A phenylalanine on a surface loop, with methionines and leucines nearby, marks the site on our target, a PRC-barrel domain-containing protein from Bacilli. The binder is a helical miniprotein of 86 residues. Every structure and binding effect described here is computed, not measured.

Target sequence: MRTFSSIKDLPVYDISSGKELGKVLDLCFDKMGTVNGLMMDTKGLLKKNKLIPLSQIFSFGADGIMLANEPEEERMTQKLMGMHFLENGQDRIIGKPLVTSEGEKLGLVEDVYFKEELGTIVGYEVTDGFFADMTEGRKIFKSRNPLTIGENVVIVDLKENENR

Starting binder: SKAALKETIREAENALSFLADDMKIFVKDAKELAPELVKAIGDGDLKKTAETAQDIVDKVDNYLDSKALYDEILGMKQDAEAKLAQ

Predicted complex (target, then binder):
Amino acid sequence: MRTFSSIKDLPVYDISSGKELGKVLDLCFDKMGTVNGLMMDTKGLLKKNKLIPLSQIFSFGADGIMLANEPEEERMTQKLMGMHFLENGQDRIIGKPLVTSEGEKLGLVEDVYFKEELGTIVGYEVTDGFFADMTEGRKIFKSRNPLTIGENVVIVDLKENENR
Amino acid sequence: SKAALKETIREAENALSFLADDMKIFVKDAKELAPELVKAIGDGDLKKTAETAQDIVDKVDNYLDSKALYDEILGMKQDAEAKLAQ
């Protein structure tokens, strides 16, 4: 289980060559809240904004992301049209109010927890957003997939613990 | 259908906003690398100079690639808007 903040800006390497391919730019997910992969800020003369599917990731290292092979060339236009991003764009999750389906406002999203192997968003780190006392304003909520990502809010159904 | 055209426009708007944010990041990164390049030149560090210059070129290339995608998606949005108005 990893946070987005822990992988943001990490170098991305091709494990077979040891070549640095770029850096992590953003986390990508579909409308259902399923993580599809990473957006990479690519290194070199060509390609940028590469979508790296989770299936291509060999490992999530502490200091770098290892790919099993170089990403394939692909047309990004249609892939971008169906994607949501964690930190960038109008339908981003970071900085939005997190609200339950019952209408309870949980806070402003600061970070996201995901399972690298399952491609699943499993939680949110939120702040109160109202007070400067951040030690009490930072909370972690477990969530289910799918969720609703809107222009103004993110709507989630909480999963508290197994027996609730 | 009108519902499909509206969804296309919505998806295009989100993708365009992502690419706009992305382009701002590349510009900011290139600007932050400029003083590193100046320092490396002043230090006579040829390896660091070459590496930093290449990093700046990479950011410019990333900006241009994002701009090309932006323009393509903008065209798709405009086409969908025109069809919706018929």
């Amino acid at each position: 289980m990893r946070t987005f903040s822990s992988i943001k800006d990490l170098p991305v390497y091709d494990i077979s060559s040891g070549k640095e391919l770029g850096k992590v730019l953003d986390l990508c997910f579909d409308k259902m809240g399923t993580v599809n992969g990473l957006m990479m800020d690519t290194k070199g003369l060509l390609k940028k904004n590469k979508l790296i599917p989770l299936s291509q990731i060999f490992s999530f290292g502490a200091d770098g992301i290892m790919l099993a092979n170089e990403p394939e060339e692909e047309r990004m236009t249609q892939k971008l049209m169906g994607m949501h991003f964690l930190e960038n764009g109008q339908d981003r999750i970071i900085g939005k109010p997190l609200v339950t389906s019952e209408g309870e406002k949980l806070g402003l999203v600061e970070d996201v927890y995901f399972k690298e192997e399952l491609g699943t968003i499993v939680g949110y780190e939120v702040t109160d957003g109202f007070f400067a006392d951040m030690t009490e304003g930072r909370k972690i909520f477990k969530s289910r997939n799918p969720l609703t990502i809107g222009e103004n809010v993110v709507i989630v159904d909480l999963k508290e613990n197994e027996n609730r | 259908s009108k519902a499909a055209l509206k969804e296309t426009i919505r998806e295009a708007e989100n993708a365009l906003s992502f690419l706009a944010d992305d382009m701002k990041i590349f510009v900011k990164d290139a600007k932050e690398l400029a003083p590193e390049l100046v320092k490396a030149i002043g230090d006579g560090d040829l390896k660091k100079t070459a590496e930093t210059a290449q990093d700046i070129v990479d950011k410019v290339d990333n900006y241009l690639d994002s701009k090309a995608l932006y323009d393509e998606i903008l065209g798709m949005k405009q086409d969908a808007e025109a069809k919706l108005a018929q």

That phenylalanine is the target's Phe85. The binder's first helix lies along it and the target's Asn88 to Asp91 loop, while the second reaches the target's Asp41 and Thr77. Each round edits the running best, which is initially the starting binder.

## Round 1

Would changing Glu13 to Gln, Ala15 to Leu and Ile73 to Val improve the binder?

Prediction: Yes, an improvement, and these edits carry forward. On the first helix, Ala15 meets only the target's Leu80, whereas leucine also reaches Met81 and Phe85, plausibly burying more hydrophobic surface. Val73 loosens the second helix's contact with the target, and position 13 remains peripheral.

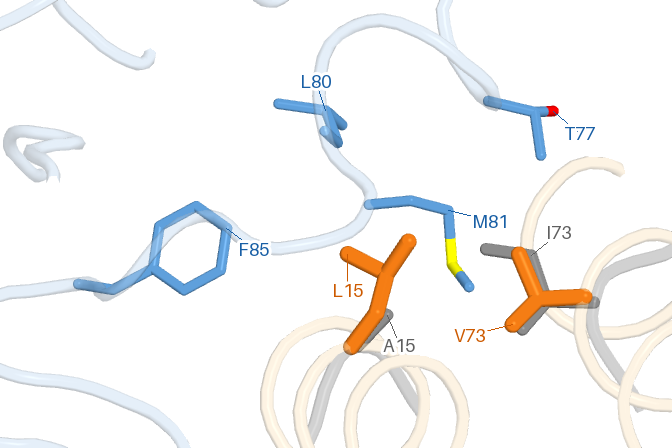
Ala15 to Leu and Ile73 to Val, with old side chains gray, new ones orange, and target Thr77, Leu80, Met81 and Phe85 blue. Each close-up shows one of several predicted models, with close polar atoms joined by dashes; a bond that most other predictions lack is treated as absent in the text.

## Round 2

Do Glu11 to Tyr, Phe18 to Tyr and Leu69 to Ala damage the interface?

Prediction: Yes, binding likely suffers badly, and no reliable complex emerges. Phe18 normally nestles against the target's Asp26, Met39, Phe85 and Asn88, where an added hydroxyl may fit poorly. Alanine also shortens the side chain covering the target's Met76.

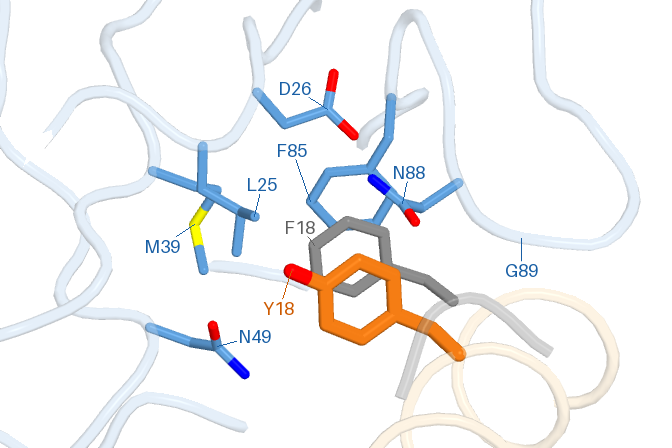
Phe18 to Tyr, near target Asp26, Met39, Phe85 and Asn88.

## Round 3

Is affinity likely to rise or fall with Ala12 to Glu, Gln13 to Arg, Asn14 to Lys and Ile25 to Asn?

Prediction: Likely to fall sharply, with the binder's placement uncertain. Ala12 and Ile25 rest on the target's Met81 and Leu25, which polar replacements may suit less well. Lysine may also forfeit Asn14's hydrogen bonds to the target backbone at Met83 and Asp91.

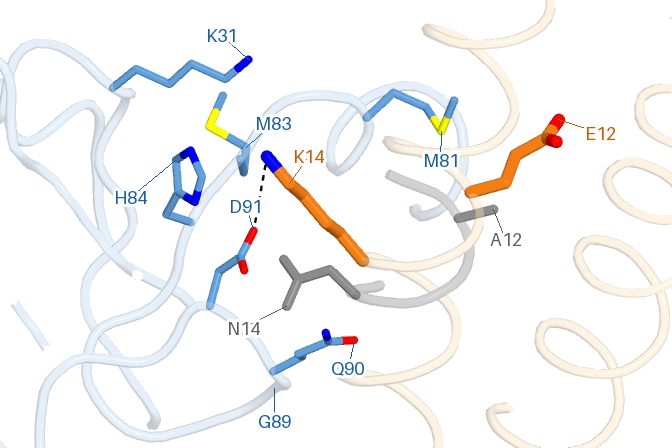
Asn14 to Lys and Ala12 to Glu, near target Met81, Met83 and Asp91.

## Round 4

Is binding better after Glu11 to Asp, Ala12 to Gln and Glu72 to Tyr?

Prediction: No, it is much worse, and the model cannot settle on a pose. Tyrosine might disrupt Glu72's hydrogen bond to the target's Thr77, and glutamine might crowd the target's Met81.

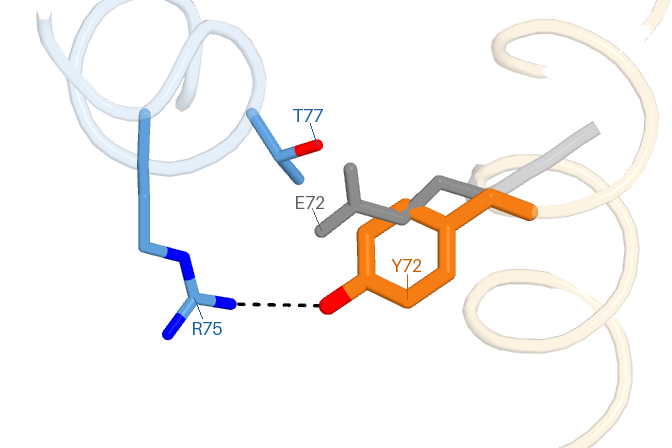
Glu72 to Tyr, near target Arg75 and Thr77.

## Round 5

Would a variant with Arg10 to Asn, Gln13 to Trp and Phe18 to Met improve on the running best?

Prediction: No, a large setback, without a dependable pose. Asparagine cannot keep Arg10's salt bridge to the target's Asp91, and flexible methionine may replace the flat ring of Phe18 poorly.

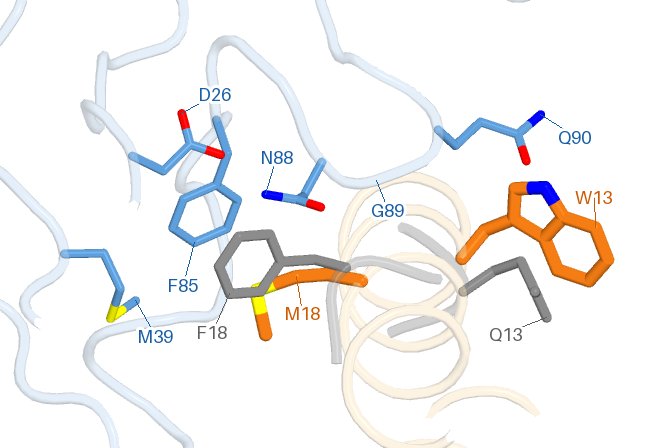
Phe18 to Met and Gln13 to Trp, near target Met39, Phe85 and Gln90.

## Round 6

Do Phe18 to Trp, Leu69 to Met and Val73 to Leu harm the interface?

Prediction: Yes, binding likely suffers greatly, and the docking is unreliable. All three positions stay hydrophobic, so shape may matter beside the target's Phe85, Met76 and Thr77.

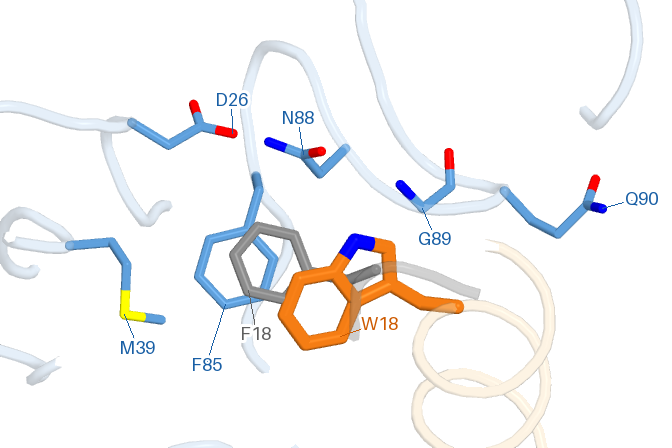
Phe18 to Trp, near target Asp26, Met39, Phe85 and Asn88.

## Round 7

Will Asp21 to Tyr, Gln54 to Tyr, Lys59 to Arg and Asn62 to Asp gain or lose affinity?

Prediction: Likely a heavy loss, with no trustworthy complex. Asn62 hydrogen-bonds to the target's Asp41 and Thr42, so aspartate could set one negative charge against another. Tyrosine may also break Asp21's hydrogen bond to the target backbone at Gly89.

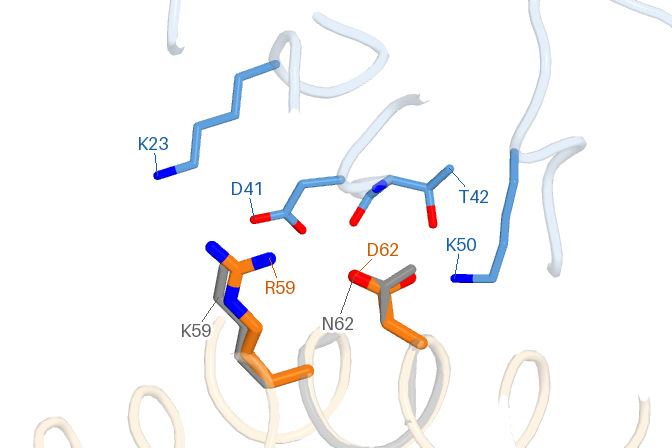
Asn62 to Asp and Lys59 to Arg, overlaid on the earlier pose near target Asp41, Thr42 and Lys50.

## Round 8

Is binding stronger after Glu11 to Tyr, Ala12 to Val, Ser17 to Lys and Asp29 to Asn?

Prediction: No, it is far weaker, and the pose is unresolved. Small Ser17 fits against the target's Gly89 and Gln90, hydrogen-bonding to the backbone where lysine may lack room. Removing Asp29's charge near the target's Asp41 does not rescue the combination.

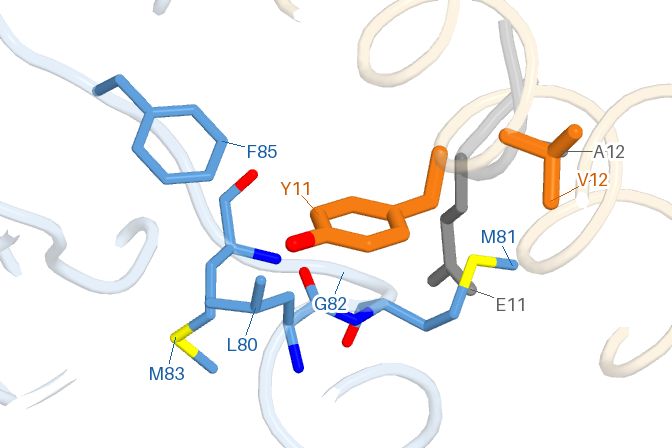
Glu11 to Tyr and Ala12 to Val, overlaid on the earlier pose near target Met81 and Gly82.

## Round 9

Would adopting Asp22 to Leu, Ile25 to Leu and Lys47 to Glu improve the design?

Prediction: Yes, an improvement, making this the running best. Asp22 only grazes the target, but leucine settles against the target's Leu25 and Asn88, plausibly extending the hydrophobic contact along the first helix. The binder's own position 25 loosens its contact, and position 47 has no lasting partner.

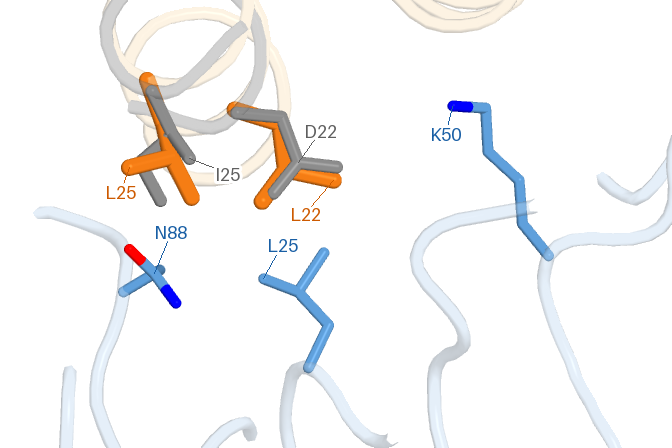
Asp22 to Leu and Ile25 to Leu, near target Leu25, Lys50 and Asn88.

## Round 10

Do Glu11 to Asp, Asn14 to Leu, Phe18 to Trp and Glu72 to Ser damage the interface?

Prediction: Yes, binding likely suffers severely. Leu14 loses the hydrogen bond to the target's Met83 backbone, and Ser72 gives up both the salt bridge to the target's Arg75 and the hydrogen bond to Thr77. Trp18 gains a hydrogen bond to the target's Asp26, apparently too little to compensate.

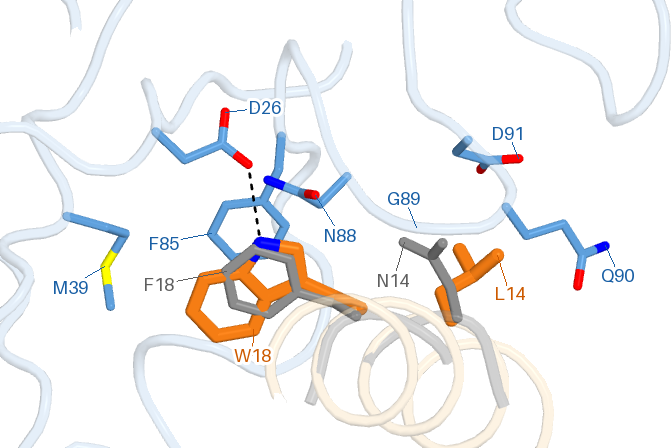
Phe18 to Trp and Asn14 to Leu, near target Asp26, Phe85 and Asp91.

## Round 11

Should affinity rise or fall with Leu15 to Ile, Phe26 to Met and Lys59 to Tyr?

Prediction: Likely to fall steeply. Ile15 keeps leucine's partners, and Phe26 has only light contacts to lose. The clearest casualty, and a possible cause, is Lys59's salt bridge to the target's Asp41.

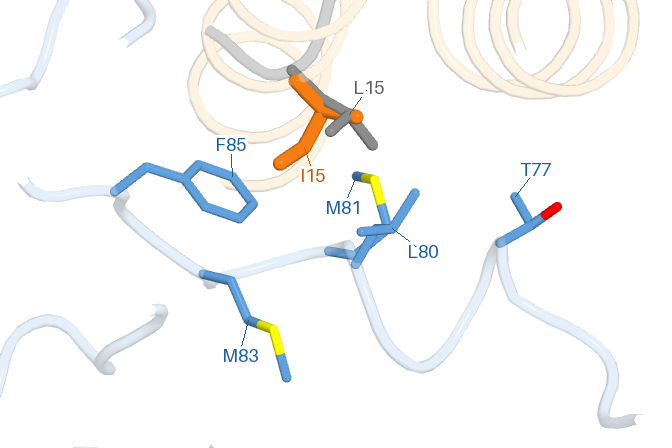
Leu15 to Ile, near target Leu80, Met81 and Phe85.

## Round 12

Is binding better after Glu11 to Ser, Leu15 to Pro, Phe18 to Met and Ala68 to Leu?

Prediction: No, it is far worse, with no credible placement. Proline lacks the backbone hydrogen that a helix needs, so it may distort the stretch facing the target's Leu80 and Phe85. Position 18 loses its ring as well.

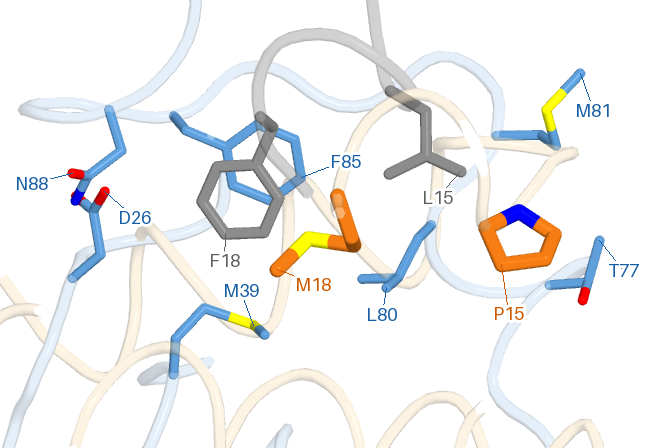
Phe18 to Met and Leu15 to Pro, overlaid on the earlier pose near target Met39, Leu80 and Phe85.

## Round 13

Would Glu11 to Asp, Asn62 to Val and Asp65 to Asn give a better binder?

Prediction: No, a major setback. Valine's side chain cannot hydrogen-bond, and Asn62's links to the target's Asp41, Thr42 and Lys50 disappear, a plausible cause. Position 65 loses its charge and shifts from the target's Lys50 to Lys48.

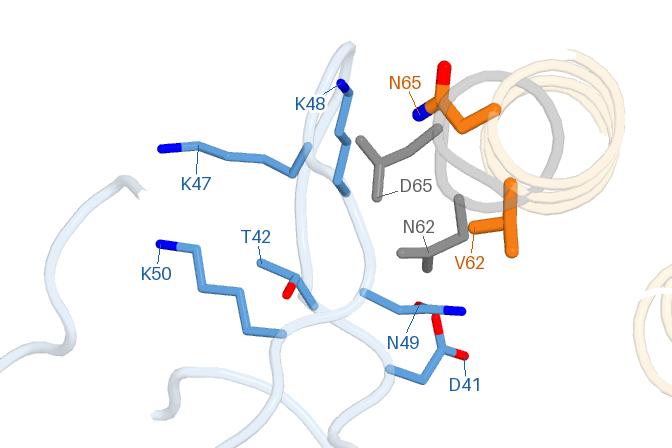
Asp65 to Asn and Asn62 to Val, near target Asp41, Thr42, Lys48 and Lys50.

## Round 14

Do Leu19 to Phe, Val57 to Thr, Ser66 to Tyr and Leu69 to Asn hurt the interface?

Prediction: No, binding likely benefits, and these edits carry forward. Phe19 reaches the target's Leu80, which Leu19 does not steadily touch. Tyr66 trades serine's hydrogen bond to the target's Lys50 for contact with Met39 and Lys50, plus a hydrogen bond to the Met40 backbone. Both rings plausibly fill unused space. Asn69 stays against the target's Met76 and Thr77, while Thr57 has no steady partner.

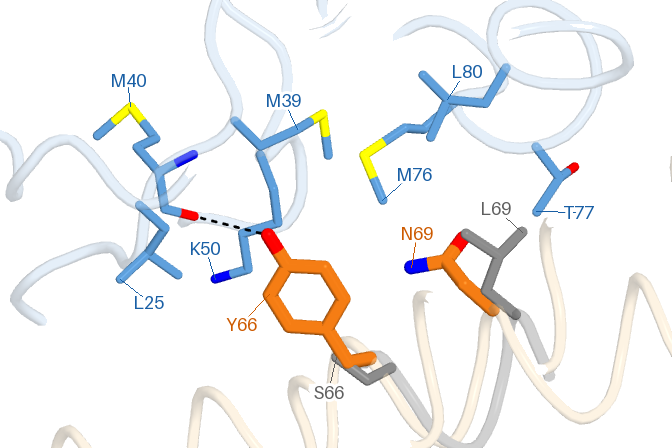
Ser66 to Tyr and Leu69 to Asn, near target Met39, Met40, Lys50, Met76 and Thr77.

## Round 15

Will Glu11 to Val, Phe18 to Tyr and Asp61 to Leu gain or lose affinity?

Prediction: Likely a loss. Val11 adds contact with the target's Met81 and Leu61 with its Leu45, while Tyr18 exchanges the target's Asp26 for Gly89. Some neighboring contacts fade, but the changes do not clearly explain the result.

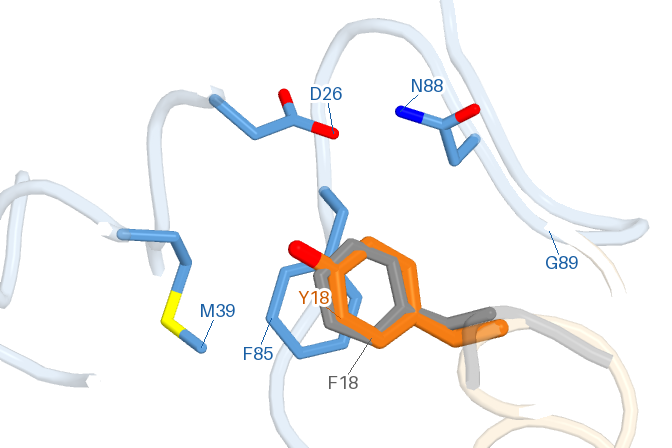
Phe18 to Tyr, near target Asp26, Met39, Phe85 and Gly89.

## Round 16

Is binding improved by Gln13 to Asn, Leu15 to Val, Phe18 to Gln and Lys59 to Arg?

Prediction: No, it is much worse. Shorter Val15 misses the target's Phe85, and Gln18 leaves the target's Asp26, Met39 and Asn88, despite gaining a backbone hydrogen bond. Arg59 abandons the target's Asp41 and sits near its like-charged Lys23. Each could contribute.

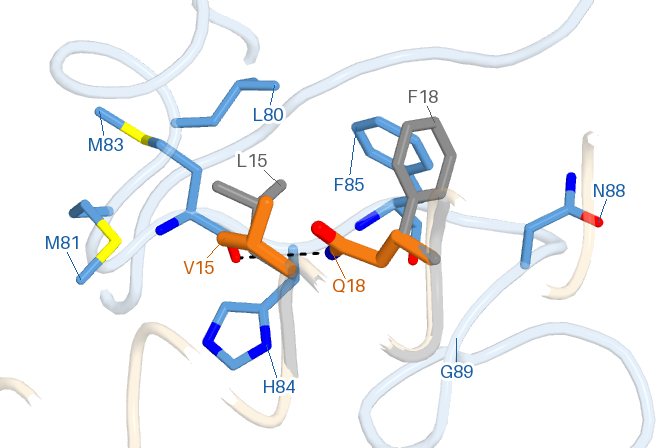
Phe18 to Gln and Leu15 to Val, near target Leu80, Met83 and Phe85.

## Round 17

Would Asn14 to Gln, Leu15 to Met, Lys59 to Asn and Asp61 to Leu improve on the running best?

Prediction: No, a setback. Longer Gln14 loses the hydrogen bonds to the target backbone, Met15 trades the target's Phe85 for Thr77, and Asn59 drops the salt bridge. Leu61's contact with the target's Leu45 seems insufficient to offset these losses.

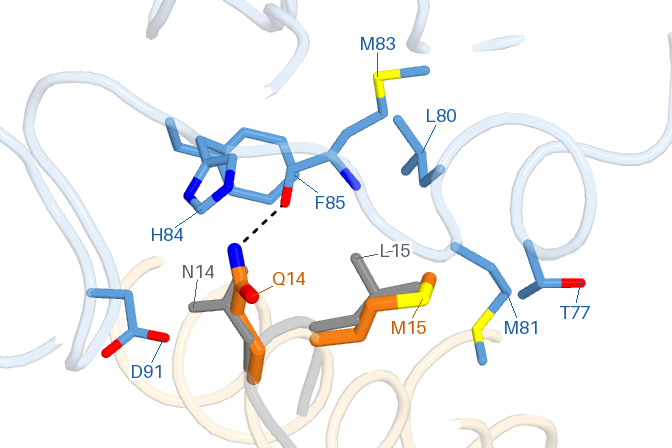
Leu15 to Met and Asn14 to Gln, near target Thr77, Met83, Phe85 and Asp91.

## Round 18

Do Asn69 to Val, Glu72 to Met and Val73 to Arg damage the interface?

Prediction: Yes, binding likely suffers badly, and no convincing pose remains. Methionine cannot keep Glu72's salt bridge to the target's Arg75, which the new Arg73 might also repel.

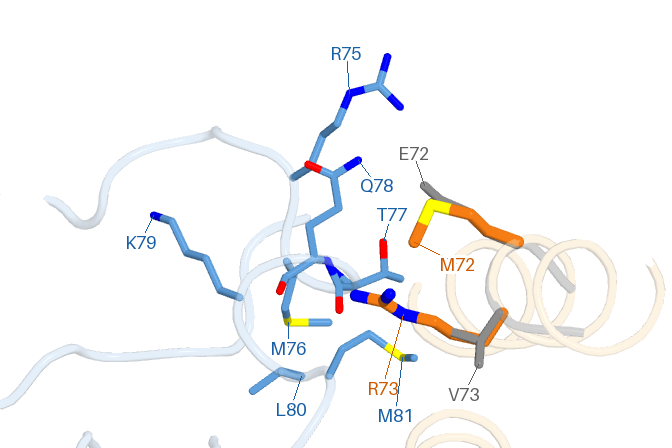
Glu72 to Met and Val73 to Arg, overlaid on the earlier pose near target Arg75 and Thr77.

## What the predictions favor

The best design combines the edits of rounds 1, 9 and 14. It is predicted to bind far better than the start, with a confidently modelled interface.

Final binder: SKAALKETIREAQNLLSFFADLMKLFVKDAKELAPELVKAIGDGDLEKTAETAQDITDKVDNYLDYKANYDEVLGMKQDAEAKLAQ

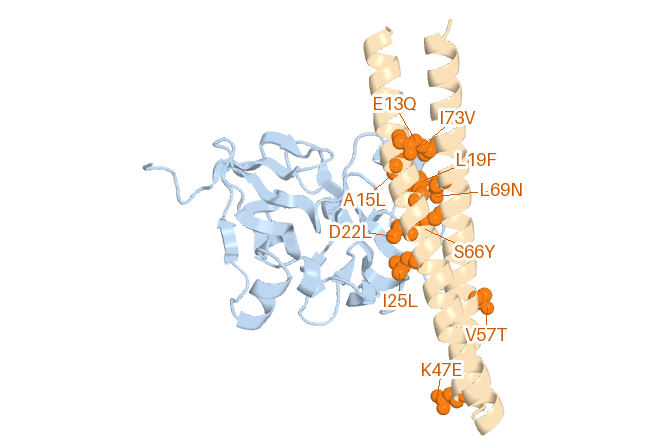
The final complex, with the target pale blue, the binder pale orange and side chains changed from the start as orange spheres.

No edit is tested alone, so these preferences are inferences. The predictions favor a hydrophobic stripe on the binder's first helix: Leu15, Phe18, Phe19 and Leu22, covering the target's Leu80, Met81, Phe85, Met39 and Leu25. On the second helix, Tyr66 adds a ring that both packs and hydrogen-bonds.

Around this core, they favor short polar side chains at binder positions 14, 17 and 21 to engage the target's loop backbone. They also favor Asn62 beside the target's Thr42, Lys59 opposite its Asp41, and Glu72 opposite its Arg75.

They discourage proline within the first helix, bulk at binder positions 12 and 17, and removal of those salt bridges. Even similar replacements for Leu15 or Phe18 deserve caution, since every variant containing one is predicted to bind worse.